The ethanolamine utilization protein EutQ from Bradyrhizobium brasilense posed a problem of mixed chemistry. Acidic and basic side chains lay close together at the binding site, among aromatic rings, exposed backbone and a hydrophobic stretch of helix. A binder had to cover the nonpolar surfaces while accommodating the charges beside them.

Target sequence: MTKALHFKSEDMVFSQMHSDAGGQASYCPLVGPENSRTIDAGIAIYDDCSIERTTNYDEAAVVLSGTYRILTGEDYSRVIDAKFGDVIWLTKGTLLKYLGDKAKAFYARYPVDWRTRSESIEGLKPLTEV

Starting minibinder, 77 residues: DYVEEFQKFLASLTEAEFKDRIEALEKLLKDAEKLFKKMKKEGAPRKERRKQSEFIEDVQAVIHRLKSALKMKIAEQ

Predicted starting complex, target first:
């Protein structure tokens, strides 16, 4: 296992998330089970979008640019607006919406295998097994 | 230990096997995206569209992992 990795920003390739609200949401996973035993991490971009999720992970995120918005709480009544240098902490089991105005954030999530605990990943198992 | 088994799996693949698996997953991704578009056009329930979006994200993540591991394998030669 490689001890140190450098992910240059110009080499990052983003995948588009799909949202009913339009706008743009994308992410670049950098750290995952291929190079980490614990942390999943990457870069996310949210711009005039709405990505609804119940977290299956704990997440710390720091805002790199723009305004990062999260709606949470009962009927999405709690609004968090974060800007450059602000840090967001989310616990597992939180129902929320990820939004933003040209927001770019680094996120770190625990555990690294959080995706394997959803129904969707069961369909992918044969492609990742020997 | 999921991580250990996953990393053993990645270490077992040749460059050709990586490329074949990536190609298969990219086809699966295209089909999944077409289904999502069809679901939107046909007015499928929001909960079902969300499940499809999450599936698309899971497929994208696996593709990224395989590409990253292949790049590392090539760099170690």
């Amino acid at each position: 296992m490689t001890k140190a990795l450098h992910f240059k920003s110009e080499d990052m390739v983003f995948s588009q998330m799909h949202s009913d609200a339009g706008g743009q949401a994308s992410y670049c996973p950098l750290v995952g089970p291929e190079n980490s035993r614990t942390i999943d991490a990457g870069i996310a971009i949210y711009d005039d979008c709405s990505i609804e999720r119940t977290t299956n992970y704990d997440e710390a995120a720091v805002v790199l640019s723009g305004t990062y918005r999260i709606l949470t709480g009962e009927d999405y009544s709690r609004v968090i607006d974060a800007k450059f240098g602000d840090v967001i902490w989310l616990t597992k089991g939180t129902l929320l919406k990820y939004l933003g105005d040209k927001a770019k954030a680094f996120y770190a999530r625990y555990p690294v295998d959080w995706r394997t605990r959803s129904e969707s990943i069961e369909g992918l198992k044969p492609l990742t097994e020997v | 230990d999921y991580v250990e088994e996953f990393q053993k799996f990645l270490a077992s693949l040749t460059e050709a096997e990586f490329k074949d698996r990536i190609e298969a997953l990219e086809k699966l991704l295209k089909d999944a995206e077409k289904l999502f578009k069809k679901m939107k056009k046909e007015g499928a329930p929001r909960k079902e569209r969300r499940k499809q979006s999450e599936f698309i994200e899971d497929v994208q993540a696996v593709i990224h992992r395989l590409k990253s591991a292949l790049k590392m394998k090539i760099a170690e030669q």

The binder had three helices, the third supplying most of the interface. All structures and effects on binding described here were computed rather than measured. Each mutant was built on and compared with the template, the best design up to that point. Substitutions always refer to the binder.

## Mutant 1: Q7→K + H64→I

Predicted affinity following Q7→K + H64→I turned out far lower. In helix 1, Q7 had hydrogen-bonded to the backbone of target P33, whereas lysine placed a positive charge near target R37. In helix 3, isoleucine kept the histidine's packing against target P29 but lost its hydrogen bond to target S15. Either change could have been costly.

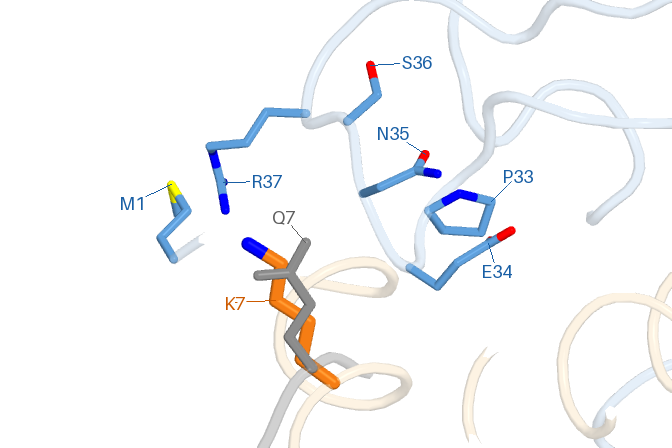
Q7→K beside target P33 and R37, with the old side chain gray, the new one orange and target residues blue. Dashes in these pictures mark polar contacts in a single prediction; a bond that most other predictions lack is treated as absent in the text.

## Mutant 2: S12→A + S53→G

The binder with S12→A + S53→G was expected to bind less avidly than the template. The serines had only grazed target V130 and H18, respectively, and their replacements made no lasting contact. Such small losses explained little, though the flexible glycine may have destabilized helix 3.

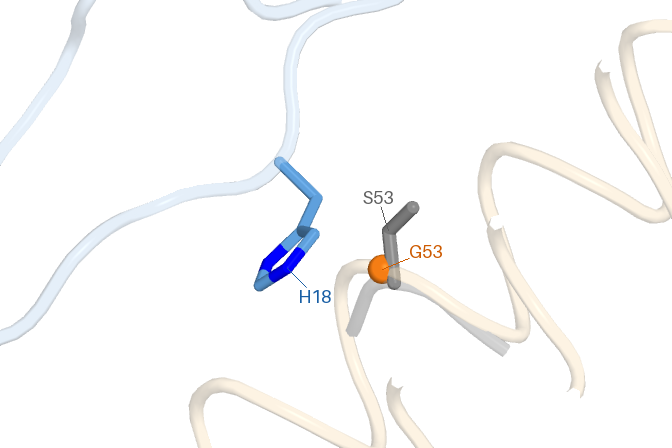
S53→G beside target H18.

## Mutant 3: F36→V + A61→M

With F36→V + A61→M, modelled binding went down sharply. Valine in helix 2 lost the phenylalanine's contact with target H18. In helix 3, methionine reached target Y27 and P29 as well as R115, which alanine had already touched. The binder shifted and lost contacts elsewhere, suggesting that the added bulk may have fitted poorly.

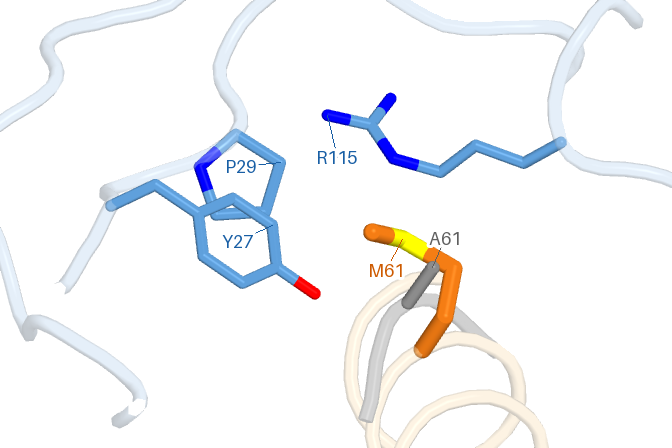
A61→M among target Y27, P29 and R115.

## Mutant 4: E54→R + S68→A

In predicted binding, E54→R + S68→A put the binder on par with the template. Both original helix 3 residues had made only marginal contact. Arginine rested against target W114 but approached the positive target residues R53 and R115, so packing and repulsion may have cancelled. Alanine gave up a faint contact with target E34.

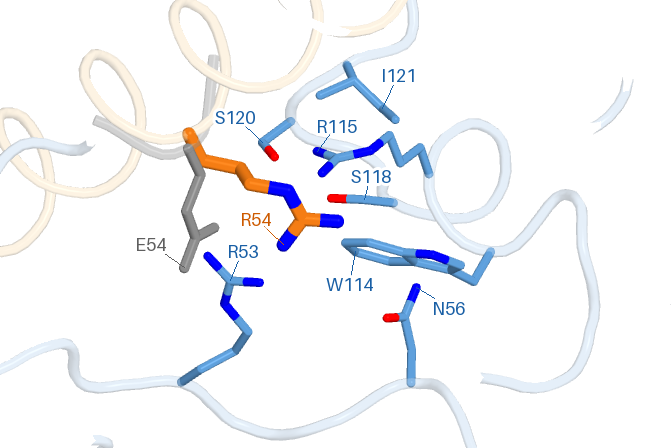
E54→R near target R53, W114 and R115.

## Mutant 5: E54→K + R65→F

What E54→K + R65→F did to computed binding was weaken it greatly. Lysine found no stable partner, while phenylalanine preserved the arginine's packing against target P33 and E34 and removed a positive charge near target R115. Elsewhere, binder Y2 and Q60 lost packing against target P33 and Y27, respectively. The contacts did not clearly explain so large a drop.

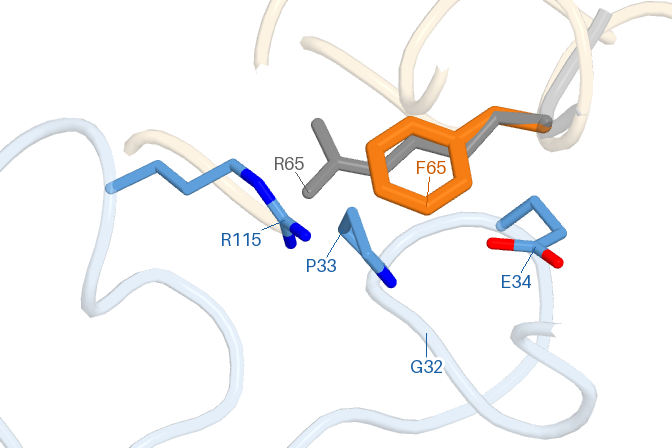
R65→F beside target P33, E34 and R115.

## Mutant 6: Q60→M + S68→I

Affinity after Q60→M + S68→I came out much lower in the prediction. Midway along helix 3, Q60 had hydrogen-bonded to target Y27 and the backbone of target Q16. Methionine retained the packing against target S15 and Y27 but neither bond. Isoleucine gained nonpolar contacts with target F7 and L30, so the mutant traded polar bonds for packing, apparently a poor exchange.

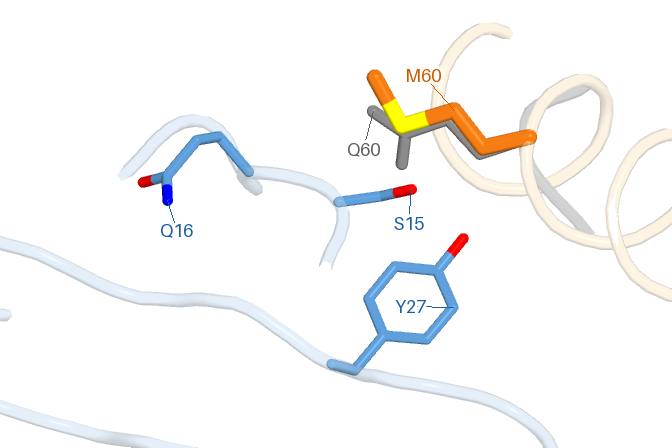
Q60→M beside target S15, Q16 and Y27.

## Mutant 7: R21→V + S53→H

The binder carrying R21→V + S53→H was predicted to bind far less avidly. Valine could not reproduce the side-chain hydrogen bonding of R21, in helix 2, which had engaged the backbone of target L127. Histidine added bulk where serine had brushed target H18. The mutant could not be placed reliably on the target, leaving the cause uncertain.

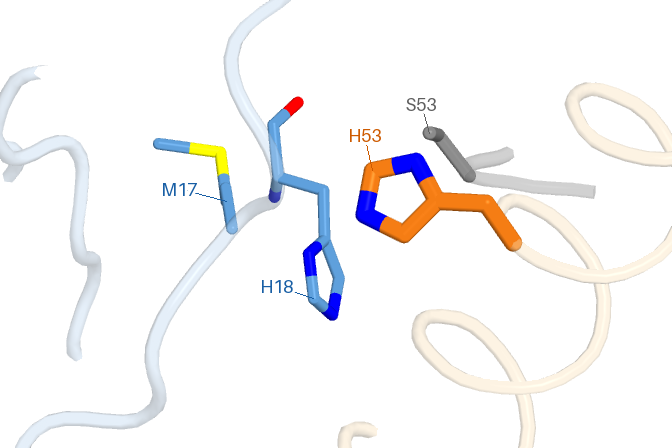
S53→H near target M17 and H18.

## Mutant 8: V3→D + R50→N

V3→D + R50→N made the binder inferior to the template in modelled binding. Aspartate in helix 1 still lay against target R37 and also touched target P33. In helix 3, asparagine reduced a salt bridge with target E52 to a hydrogen bond, and binder R46 lost its bridge to the same glutamate. Weaker charge pairing was a plausible cause.

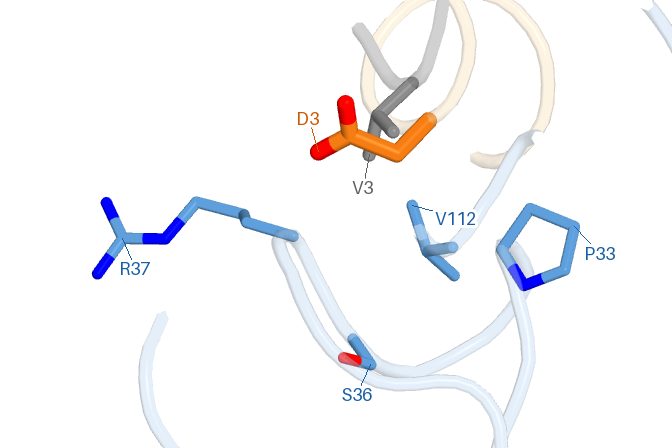
V3→D near target P33 and R37.

## Mutant 9: E33→Q + E57→M

Predicted binding fell steeply with E33→Q + E57→M. Glutamine in helix 2 stayed against target H18. In helix 3, methionine kept the backbone hydrogen bond to target Y27 and touched target M17, but forfeited the glutamate's salt bridge with target R53, probably an important loss. Binder Q60 also lost its hydrogen bond to target Y27.

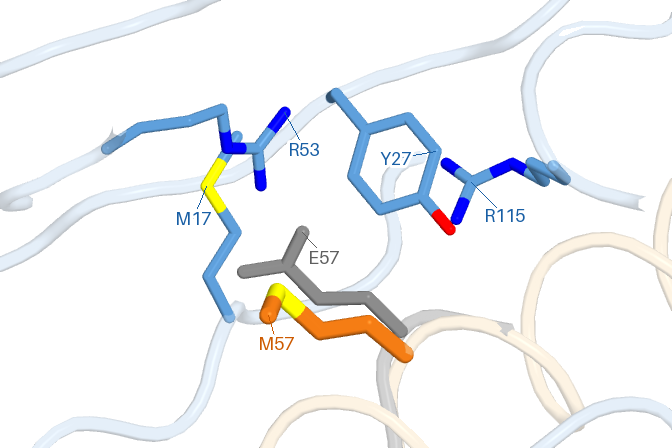
E57→M among target M17, Y27, R53 and R115.

## Mutant 10: Y2→H + Q60→N

Y2→H + Q60→N left computed binding about as it was. Histidine gave up the tyrosine's packing against target P33, D113 and T116, and the shorter asparagine retained only target S15. New interactions may have compensated: binder E57 paired with target R115, while binder A61 and H64 gained hydrogen bonds to target Y27 and V13, respectively.

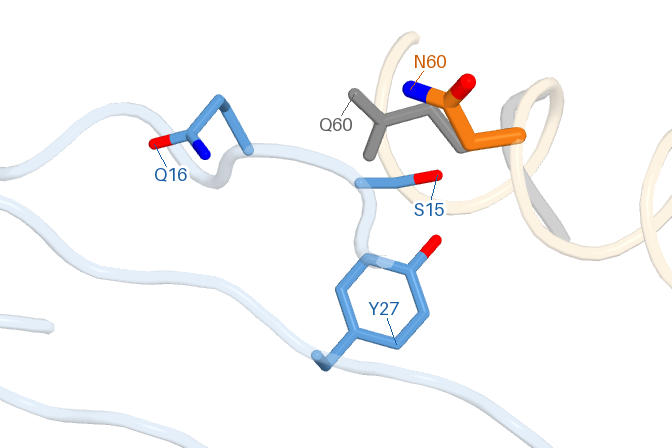
Q60→N beside target S15, Q16 and Y27.

## Mutant 11: R46→K + R65→W

Modelled affinity following R46→K + R65→W was essentially unchanged. Lysine, early in helix 3, kept the salt bridge to target E52 and added one to target D20, perhaps offset by repulsion from target K97. Tryptophan covered target P33 and E34 as arginine had, and lay against target R115 without a competing charge.

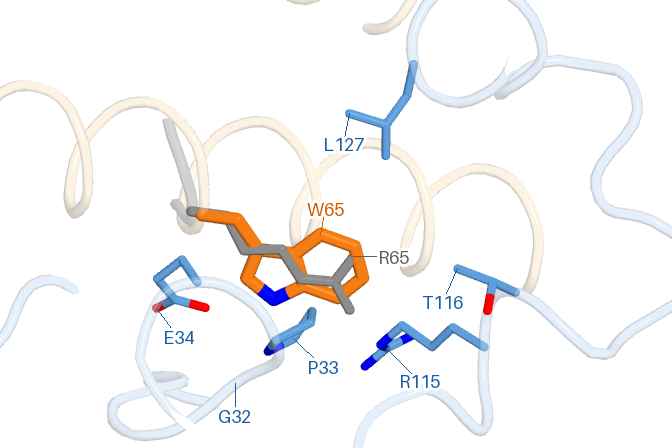
R65→W beside target P33, E34 and R115.

## Mutant 12: Q60→A + R65→K

With Q60→A + R65→K, the binder was expected to bind much less avidly. Lysine reproduced the arginine's contacts, but alanine lost the glutamine's hydrogen bonds and scarcely reached target S15 and Y27. Binder H64 also lost its bond to target S15. Erosion of this polar network, less well compensated than with asparagine at position 60, was a likely explanation.

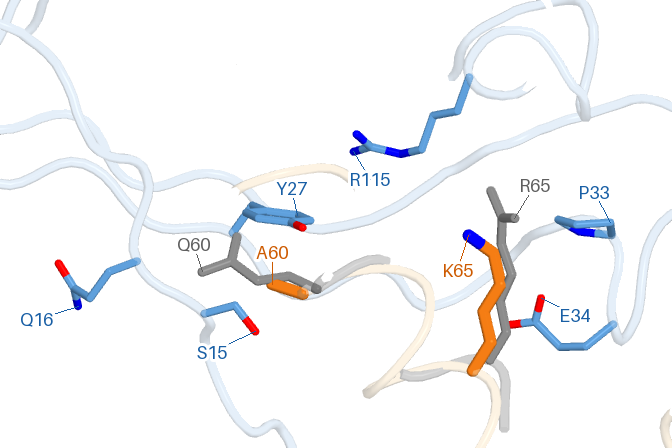
Q60→A + R65→K with target S15, Q16, Y27, P33, E34 and R115.

## Mutant 13: E33→D + S68→H

In predicted binding, E33→D + S68→H made the binder superior to the template. The shorter aspartate hydrogen-bonded to target H18, where glutamate had merely packed. Histidine reached target F7 and E34 with a ring offering more surface than serine. Either gain may have outweighed the lost salt bridge between binder R46 and target E52. Both substitutions were carried forward in the new template.

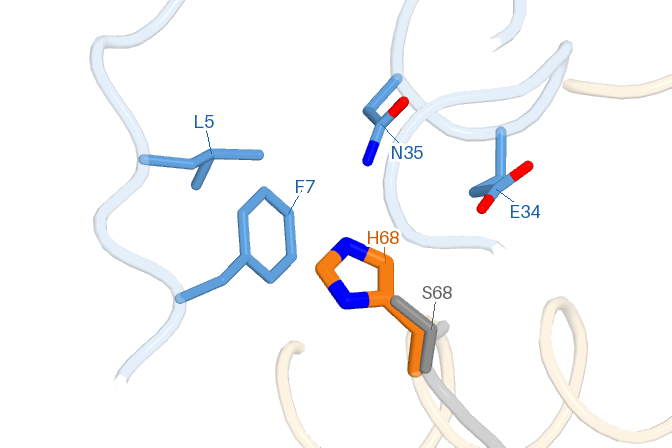
S68→H near target L5, F7 and E34.

## Mutant 14: F36→Y + H68→R

Computed binding stayed about level with F36→Y + H68→R. Tyrosine lay against target H18 as phenylalanine had. Arginine kept contact with target F7, reached target L30, hydrogen-bonded to the backbone of target P29 and formed a salt bridge with target E34. These additions brought no clear benefit, possibly because immobilizing and desolvating arginine was costly. The template was retained.

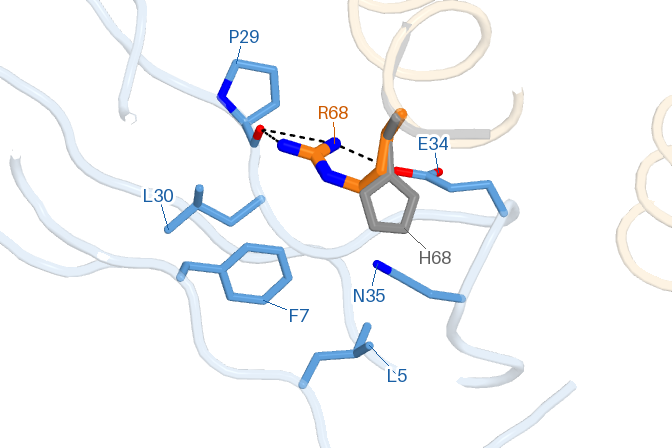
H68→R among target F7, P29, L30 and E34.

## Mutant 15: D1→P + I56→L

D1→P + I56→L greatly weakened predicted binding. Proline removed the salt bridge between the binder's first residue and target R37. Leucine in helix 3 still touched target H18, although binder H68 lost its packing against target F7. The missing charge pair or leucine's different branching could have contributed.

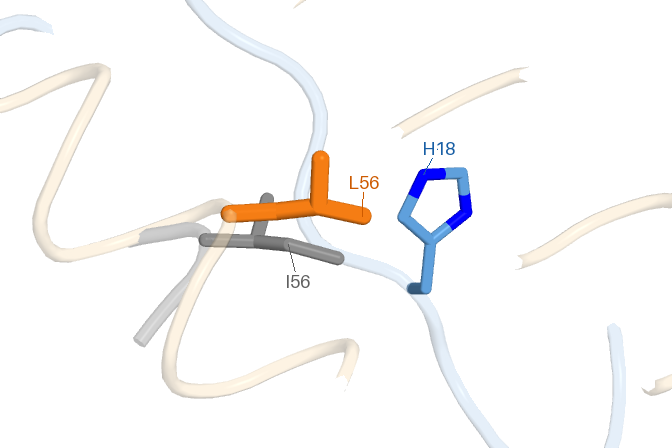
I56→L beside target H18.

## Mutant 16: L25→A + E57→Q

Computed affinity following L25→A + E57→Q turned out far lower. Alanine in helix 2 still touched target L127, with less nonpolar surface to offer. Glutamine replaced the salt bridge to target R53 with a hydrogen bond and lost contact with target M17 and Y27. Binder D33 also lost its bond to target H18. As with methionine, removing the charge at position 57 was a likely liability.

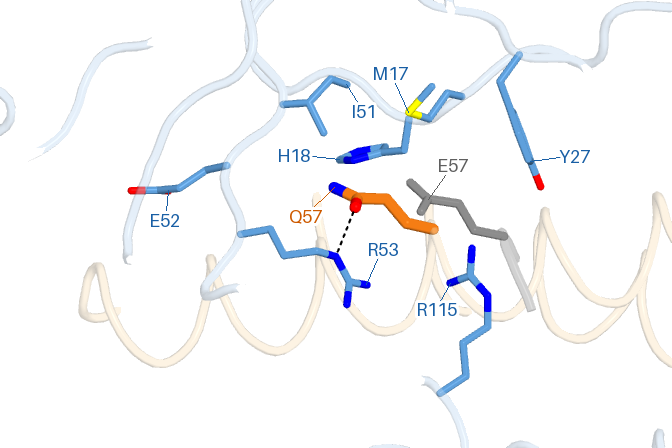
E57→Q near target M17, Y27 and R53.

## Mutant 17: F36→Y + D58→Y

The binder with F36→Y + D58→Y was predicted to bind more avidly than the template. In helix 3, D58 had formed a salt bridge with target R115 and a hydrogen bond with target S120. Tyrosine instead spread across target R115, T116, I121 and L127, a partly hydrophobic patch suited to a broad ring. Binder Y36 simply maintained contact with target H18, so position 58 was the likelier source of the gain, although it was never changed alone. Both substitutions were kept.

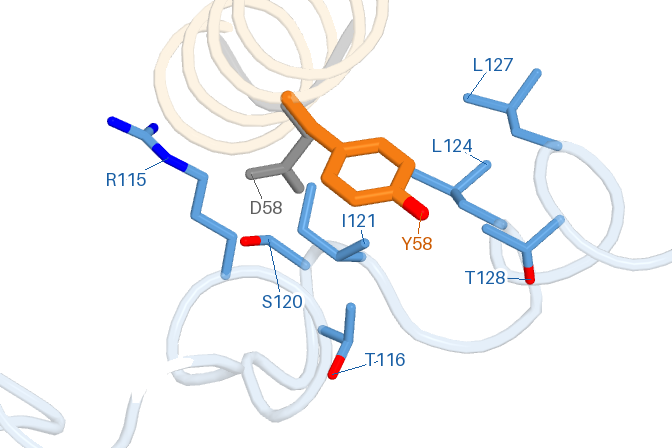
D58→Y among target R115, T116, I121 and L127.

## The resulting design

The best design was mutant 17, carrying E33→D + F36→Y + D58→Y + S68→H. It was predicted to bind far better than the starting binder, with a confidently modelled interface.

Final sequence: DYVEEFQKFLASLTEAEFKDRIEALEKLLKDADKLYKKMKKEGAPRKERRKQSEFIEYVQAVIHRLKHALKMKIAEQ

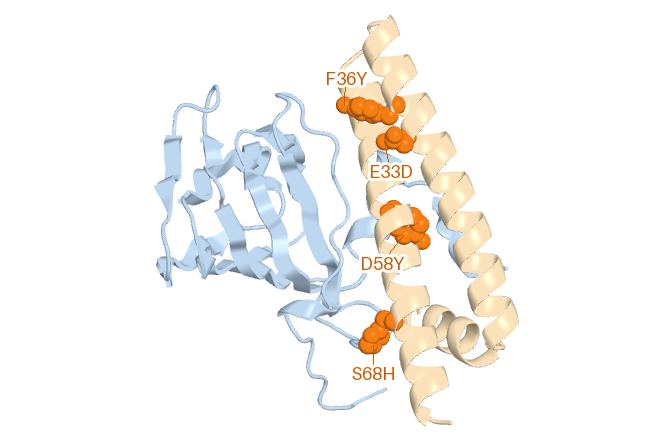
The final complex, with the target pale blue, the binder pale orange and side chains that differ from the start as orange spheres.

## What the predictions favored

Because substitutions came in pairs, preferences at single positions remained inferences. Helix 3 carried the interface. There the predictions favored glutamate at binder position 57 opposite target R53, tyrosine at 58 against target I121 and L127, and histidine or arginine at 68 reaching target F7. Hydrogen-bonding side chains at 60 and 64 suited the region around target S15 and Y27, and arginine at 50 complemented target E52. Outside that helix, the favored choices were aspartate at 33 and an aromatic ring at 36 around target H18, plus an acidic first residue for target R37.

The predictions argued against neutralizing binder positions 1, 50 or 57, putting nonpolar residues at 60 or 64, adding bulk at 61, or placing glycine or histidine at 53. Extra contacts alone were no guarantee of improvement. The favored design preserved the central polar network and added aromatic packing beside it.